# Shaping a minibinder against an actinomycete flavin reductase family protein

The target, a flavin reductase family protein from Actinomycetes: MARFATGVTVLTAGDEHGHGMTANAFSSVSLDPPLVLCCVARAARMHEVITSAQSFAVSILAADQQEVARYFADWRRPRGRAQFDAVEWLRGPRTGAPLLAGSLAWLECELSTVYSGGDHSIFLGEVLSSSTGSDPDALLFFGGGFHQVAC

The starting binder, 65 residues long: GDYRAEYEFAEEDGRFYLERVTIYRAGSSEPLLAAPLNVAFPTPEQQRRMAELVAAVLIEILEAR

Here is the predicted structure of the unmutated complex.
């Protein structure tokens, strides 16, 4: 069976007292209007933070950001402002959400619609702004591990 | 219009993944819209329920244009 590879992202919402969470359940689903879709567990802290902020940001991780991906997937990571002390980040100008430095690309999104699906919700966001970093290599996840693909 | 959805599912280490949802116009093999995801669920019932919800969202996006 061919292995399926996905890009790794970190969703962020709120400000530096908000929350960040590693996510693979993110998809660009329209270019005009520019829409993205992400799936977030209803029990996750991120669900509450995105709902309160009505916005979120997406940092698309570069190949050398495995440690960042592991950190934001660790459910024991600090809460609040201390959460972002371990990484370099810039405040998103449209949303206030942290944008993780060194990422391949960043999106800032306004929450458009929330769809309830049992233990997860789908958050549909309209992209307010996007930008790219200088590193062309994406961090990939497949086969239970992280990998990189050079462009 | 009449749409159909195709789902790509996987199972690994007791977890049930929704890998992709693709929407077609009925009778066509050309995809209209796709959402590549990689979300895991503890049961196949939750996996299918989410797949159907994603499909409904994608169809709504197609119809709103």
């Amino acid at each position: 069976m061919a292995r399926f590879a996905t890009g790794v992202t970190v969703l962020t919402a709120g400000d530096e007292h908000g929350h960040g969470m590693t996510a693979n359940a993110f998809s660009s689903v329209s270019l005009d209007p520019p829409l993205v879709l992400c799936c977030v567990a209803r029990a996750a802290r991120m669900h509450e933070v995105i709902t309160s902020a009505q916005s979120f940001a997406v940092s698309i991780l570069a190949a050398d950001q495995q440690e960042v991906a592991r950190y934001f997937a660790d459910w024991r990571r600090p809460r609040g402002r201390a959460q972002f002390d371990a990484v370099e980040w810039l405040r998103g100008p449209r949303t206030g959400a942290p944008l993780l430095a060194g990422s391949l690309a960043w999106l800032e999104c306004e929450l458009s619609t929330v769809y309830s699906g049992g233990d997860h919700s789908i958050f549909l966001g309209e992209v307010l702004s996007s930008s790219t970093g200088s590193d062309p290599d994406a961090l990939l996840f497949f086969g239970g591990g992280f990998h990189q693909v050079a462009c | 219009g009449d749409y159909r959805a195709e789902y790509e599912f996987a199972e690994e280490d007791g977890r049930f993944y929704l890998e992709r949802v693709t929407i077609y116009r009925a009778g066509s093999s050309e995809p209209l819209l796709a959402a590549p995801l990689n979300v895991a669920f503890p049961t196949p019932e939750q996996q299918r329920r989410m797949a159907e919800l994603v499909a409904a969202v994608l169809i709504e996006i197609l119809e709103a244009r």

The site on the target combines strand residues, including Ser27, Val29, Cys39, Tyr115, Gly117, His120 and Ile122, with loop residues Asn24 to Phe26, Gly118 and Asp119. The binder meets it with strands and a helix. All structures here are predicted, and every change in binding is a computer model's judgment of those structures, with nothing measured.

Each mutant is made from the best design so far, called the template, and compared with it.

## The binder's strand edge and tail

What happens with isoleucine in place of the binder's Leu33, a strand residue resting against the target's Val29? Computed binding stays about level, and the template is kept. Isoleucine only grazes Val29, while the backbone of binder Pro36 gains a hydrogen bond to target Ser27 and binder Met50 loses target Gly117. The snugger fit of leucine seems dispensable.

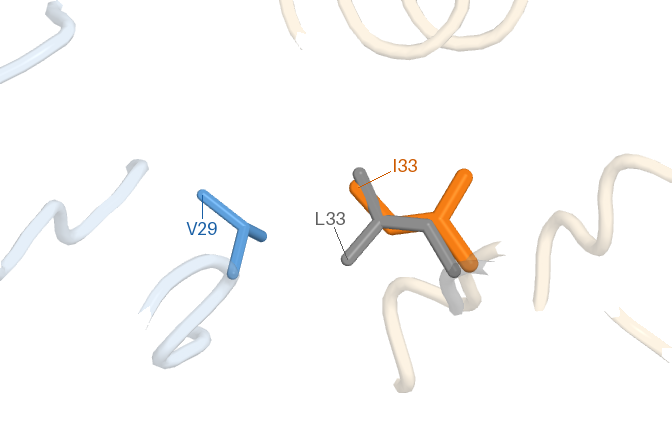
Isoleucine in place of Leu33 near target Val29, with the old side chain gray, the new one orange and the target's residues blue. Dashes in these pictures mark polar contacts in a single prediction; the text counts only contacts that most of the models share.

Does glutamine in place of Arg65 matter, given that this tail residue has no lasting contact with the target? The mutant scores alongside the template. Glutamine finds no partner either, which probably explains the indifference, although the Pro36 hydrogen bond appears again and binder Leu37 slips off target Ala25.

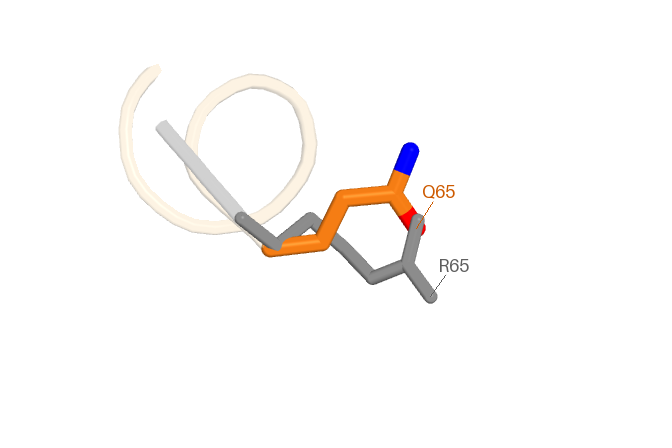
Glutamine in place of Arg65, with no target residue close enough to draw.

The binder's Leu37 sits in a loop and lies against the target's Ala25 and Phe26. How does histidine fare in its place? The modelled interface deteriorates, and the substitution is dropped. The histidine cannot be placed with confidence, so any explanation is tentative, but a polar ring may be a poor match for these nonpolar neighbours.

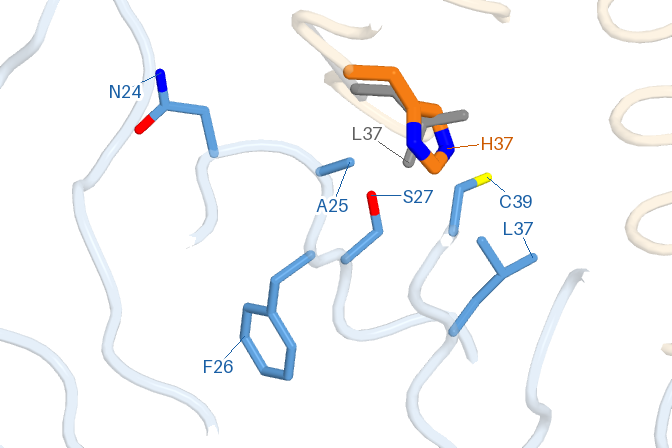
Histidine in place of Leu37, with target Asn24 to Ser27, Leu37 and Cys39.

Binder Pro36 brushes target Phe26 and Ser27, and binder Ala40 brushes target His120. What follows from histidine in place of Pro36 together with proline in place of Ala40? Computed binding hardly moves. His36 makes a backbone hydrogen bond to Ser27, and Pro40 has no steady contact. Both positions may be tolerant, or their effects may cancel.

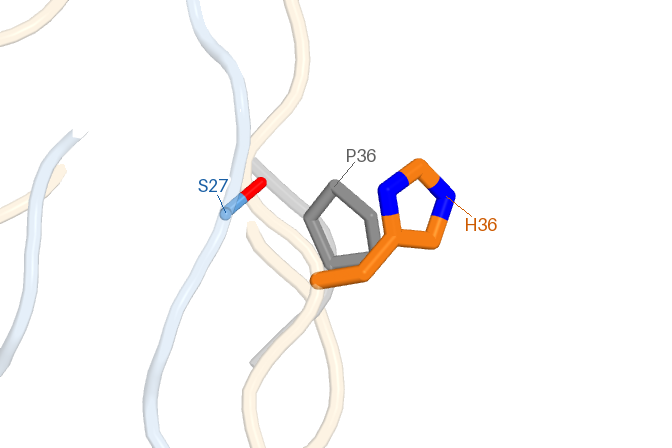
Histidine in place of Pro36, beside target Ser27.

What about arginine in place of Leu33, the neighbour of target Val29, combined with glutamine in place of the unengaged Arg65? This mutant also scores level with the template. Arg33 hydrogen-bonds to the backbone of Val29, and Gln65 lightly touches target Asp32 and Pro33. A polar contact can apparently stand in for nonpolar packing at position 33.

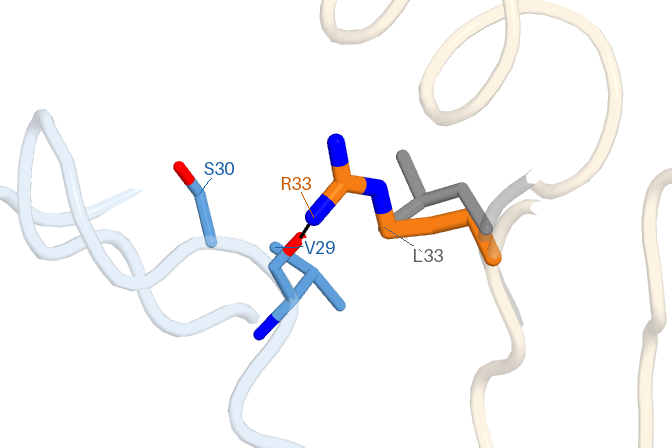
Arginine in place of Leu33, with target Val29 and Ser30.

## The helix and its neighbours

On the binder's helix, Arg49 skims target Gly117 and Gly118, while Leu53 presses on target Tyr115 and Ile122. What do glutamate in place of Arg49 and alanine in place of Leu53 do together? Computed binding goes up, and this mutant becomes the template.

Glu49 skims the same glycines, and Ala53 only lightly touches target Ser116, Gly117 and Ile122. The gain thus comes with less packing. A small side chain may let the helix settle more comfortably against the target's strand, but this pair cannot separate that effect from the charge reversal at 49.

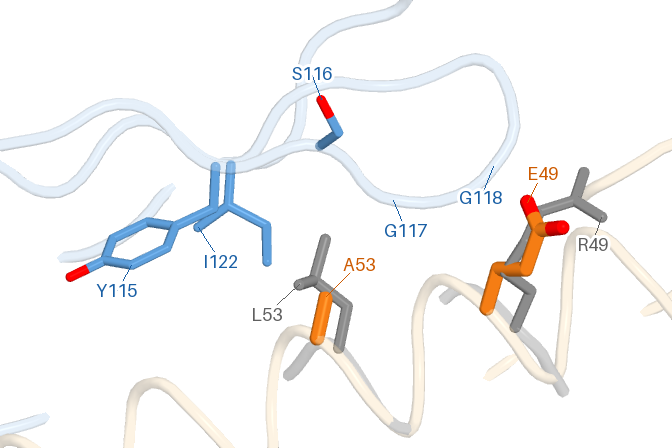
Alanine in place of Leu53 and glutamate in place of Arg49, with target Tyr115 to Gly118 and Ile122.

Binder Glu12, on the first strand, lies against target Met1, and Glu49 is just within reach of the glycines. What comes of aspartate in place of Glu12 and asparagine in place of Glu49? The mutant scores below the template. Neither shorter side chain keeps a steady contact, and binder Met50 loses target Cys39, though binder Gln46 gains a hydrogen bond to target Asp119. Lost reach is a plausible cause, at either position or both.

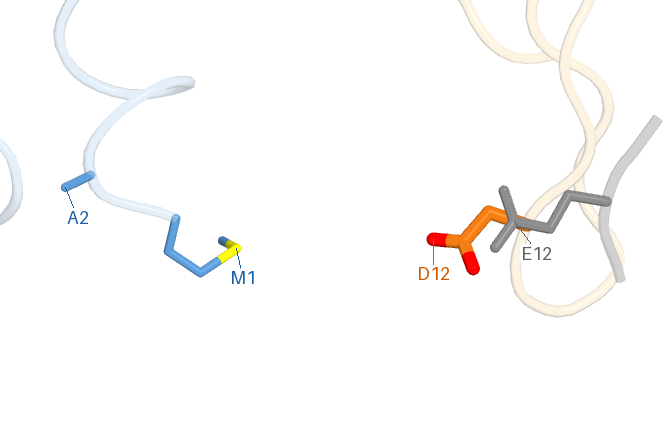
Aspartate in place of Glu12, with target Met1 and Ala2.

In this template, binder Leu37 contacts target Ala25 and Cys39, and binder Glu60 hydrogen-bonds to target Tyr115. How does the interface respond to methionine in place of Leu37 and aspartate in place of Glu60? Computed binding goes down.

Met37 keeps Cys39 but loses Ala25, and Asp60 preserves the hydrogen bond. Contacts gained elsewhere, including a salt bridge from binder Glu12 to target Arg3, do not rescue the mutant. Leucine's branched shape may fit best here, which would agree with the histidine result, but the shorter acid at 60 could also be responsible.

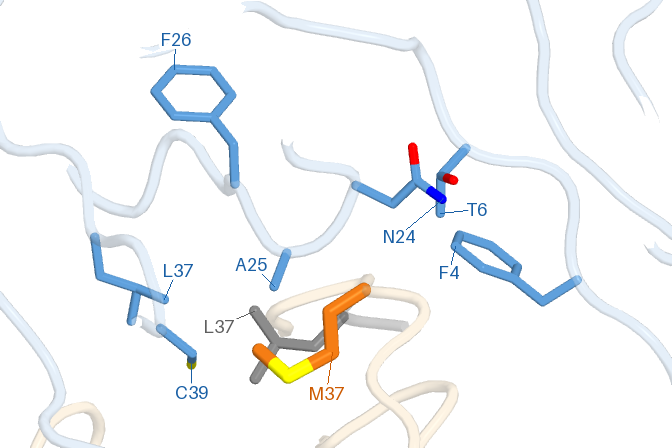
Methionine in place of Leu37, with target residues including Ala25, Phe26 and Cys39.

The binder's Val57 rests on the target's Tyr115. What does methionine do in its place? The modelled interface deteriorates. Met57 keeps Tyr115 and reaches the target's Leu37, but the binder's own Leu37 loses target Ala25 and Cys39. The longer side chain may be prying a neighbouring part of the interface apart.

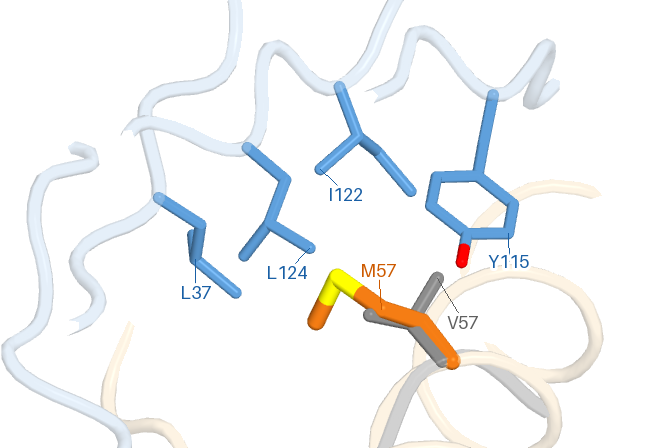
Methionine in place of Val57, with target Leu37, Tyr115, Ile122 and Leu124.

Binder Gln46, early in the helix, lies against the target's loop at Gly118 and Asp119. What if we put leucine in its place? Computed binding goes up sharply, and this mutant is the new template.

Leu46 covers the same residues, and binder Glu49 now settles against target Gly117. Since the substitution is made alone, the gain belongs to it. A likely reason is that leucine can shield the loop's backbone and the nonpolar part of Asp119 without the cost of stripping water from an amide. A charged target residue does not always call for a polar partner.

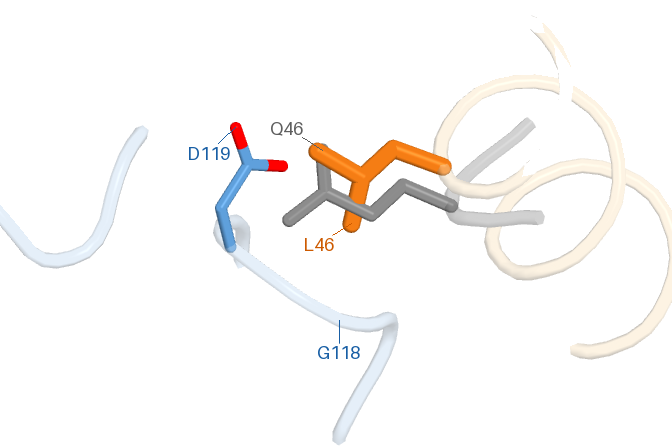
Leucine in place of Gln46, beside target Gly118 and Asp119.

Binder Glu19, on the second strand, contacts target Phe4, while binder Met50 nestles among target Cys39, Gly117, His120 and Ile122. What is the effect of leucine in place of each? The mutant scores above the template and replaces it, carrying both leucines forward.

Leu50 keeps methionine's partners, and Leu19 has no steady contact. Elsewhere, binder Leu37 loses target Phe26, binder Glu49 loses target Gly117, and a backbone hydrogen bond between binder Asn38 and target Asn24 disappears. These contacts do not explain the gain. The less flexible leucine may suit the pocket at 50, but neither substitution is tested alone.

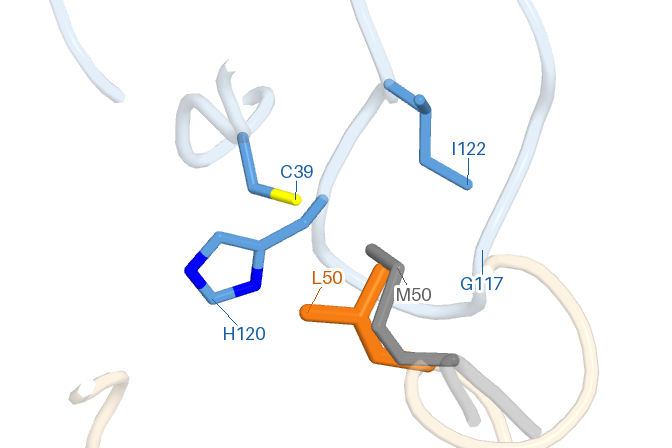
Leucine in place of Met50, among target Cys39, Gly117, His120 and Ile122.

## Around the helix's contact face

Binder Pro36 now brushes target Ala25, Phe26 and Ser27, whereas binder Ala56, on the helix, has no steady partner. What do we get with histidine in place of Pro36 and glutamine in place of Ala56? Computed binding is essentially unchanged, so the template stays. His36 again bonds through its backbone to Ser27, and Gln56 stays clear of the target. Both side chains appear peripheral.

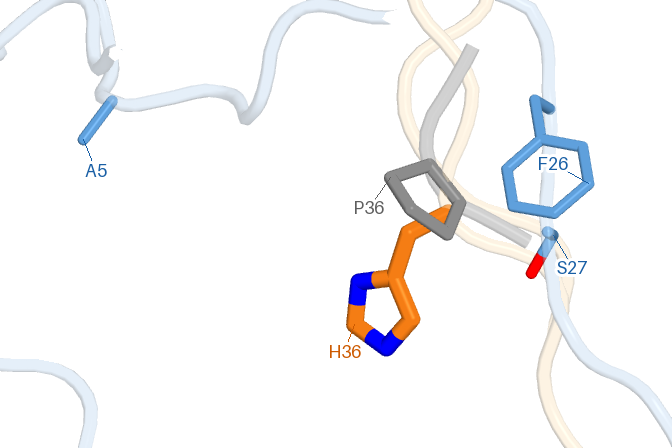
Histidine in place of Pro36, with target Ala5, Phe26 and Ser27.

Binder Glu12 has no lasting contact in this template, and Val57 still rests on target Tyr115. How do glutamine in place of Glu12 and isoleucine in place of Val57 fare? The mutant scores below the template. Gln12 grazes target Ala2, Ile57 adds target Ile122 to its contact with Tyr115, and binder Leu19 picks up target Phe4. As with methionine, extra bulk at 57 may crowd the interface, though the charge lost at 12 cannot be ruled out.

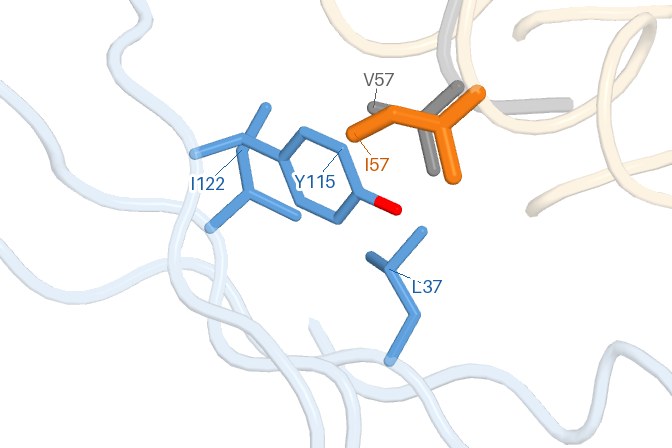
Isoleucine in place of Val57, with target Leu37, Tyr115 and Ile122.

Binder Ala53 lightly touches target Ser116, Gly117 and Ile122. What happens with leucine, the starting residue, in its place? Computed binding goes down steeply, and alanine stays.

Leu53 presses on target Tyr115, Ser116 and Ile122, and other contacts appear, including a hydrogen bond from binder Glu49 to the backbone of target Gly118. Yet binder Leu50 loses target Gly117. The leucine probably acts as a wedge that keeps the helix from seating well. This single substitution shows that alanine matters in the current template, and suggests it contributed to the earlier paired gain.

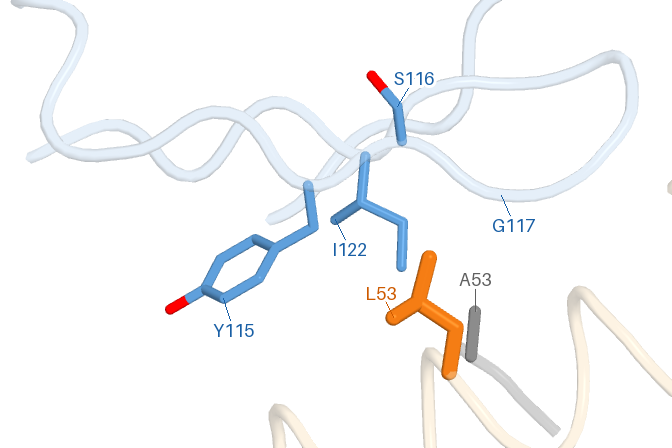
Leucine in place of Ala53, with target Tyr115, Ser116, Gly117 and Ile122.

What does glutamine in place of the binder's Ala56 do by itself, at a position with no steady target contact? The modelled interface is about as good as before. Gln56 makes no contact either, so it presumably points into solvent, where there is room for it.

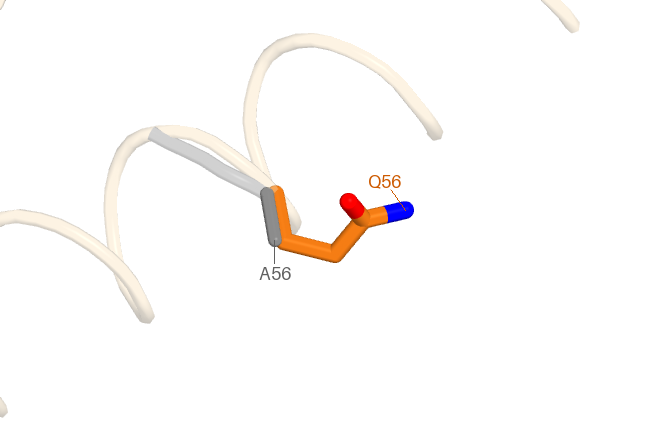
Glutamine in place of Ala56, with no target residue near enough to draw.

## The tail and the strand beside Ser27

The binder's Arg65 just reaches target Val29 in this template. Does glutamine in its place make a difference? Computed binding holds steady. Gln65 grazes target Ser30, and binder Leu19 contacts target Phe4. The tail seems too loosely engaged for its charge to count.

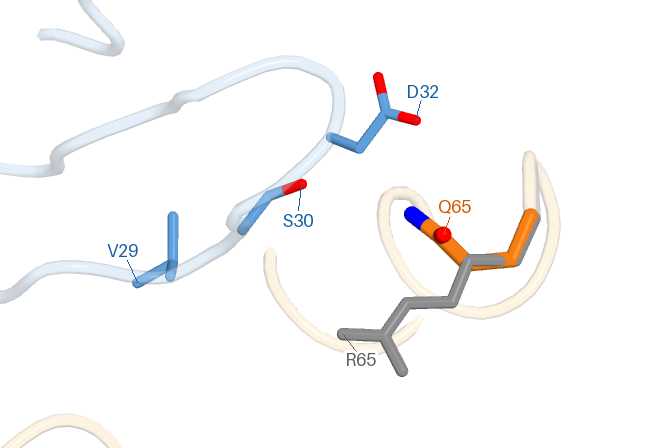
Glutamine in place of Arg65, with target Val29, Ser30 and Asp32.

And what of histidine alone in place of binder Pro36, which brushes target Ala25 to Ser27? The mutant scores about the same as the template, which is kept. His36 forms its backbone hydrogen bond to Ser27, and the backbone bond between binder Asn38 and target Asn24 returns. Hydrogen bonds at an exposed edge may do little more than replace bonds to water.

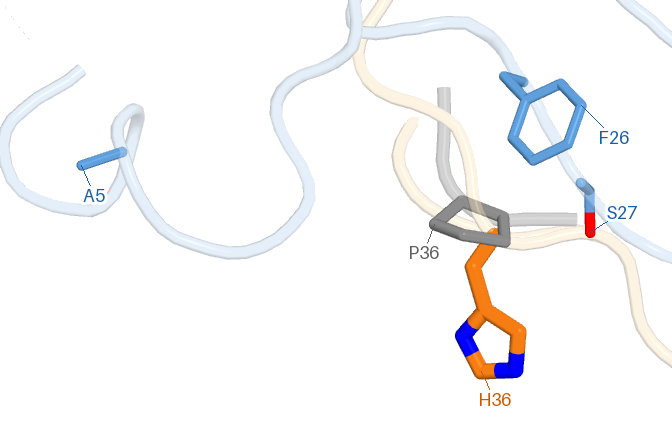
Histidine in place of Pro36, near target Ala5, Phe26 and Ser27.

## The interface as a whole

The best design overall carries Leu19, Leu46, Glu49, Leu50 and Ala53. It scores far above the starting binder, and its interface is predicted with confidence.

Its sequence: GDYRAEYEFAEEDGRFYLLRVTIYRAGSSEPLLAAPLNVAFPTPELQRELAEAVAAVLIEILEAR

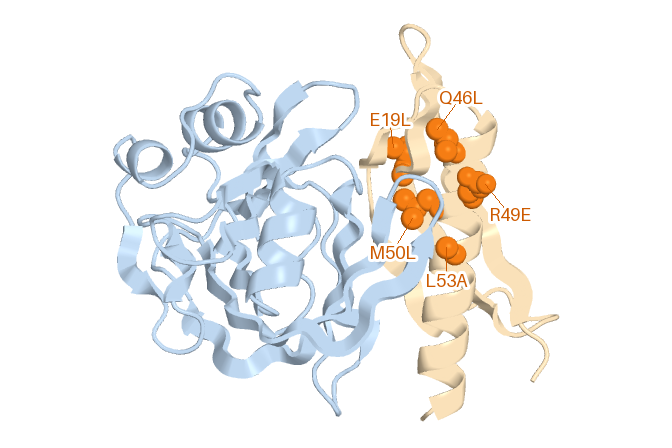
The whole final complex, with the target pale blue, the binder pale orange and the side chains that differ from the start as orange spheres.

The predictions favor a closely seated helix with nonpolar side chains of the right size. They favor leucine at binder position 46, over the target's Gly118 and Asp119 loop, and alanine at 53, facing target Ser116, Gly117 and Ile122. Leucine at 50 fills the pocket formed by target Cys39, Gly117, His120 and Ile122, and glutamate at 49 lies beside target Gly118, though each arrives with a second substitution. Compact Val57 and hydrogen-bonding Glu60 engage target Tyr115, while the binder's Leu37 covers target Ala25.

Other nonpolar contacts are never varied: binder Val39 and Phe41 on target His120, Val54 on target Ile122, and Leu58 and Ile61 on target Val29. Binder positions 33, 36, 56 and 65 tolerate the substitutions tried.

The predictions argue against leucine at 53, methionine at 57 and histidine at 37, and less certainly against isoleucine at 57, methionine at 37 or shorter side chains at 49 and 60. On this target, they favor a comfortable fit over added bulk, even when that bulk makes new contacts.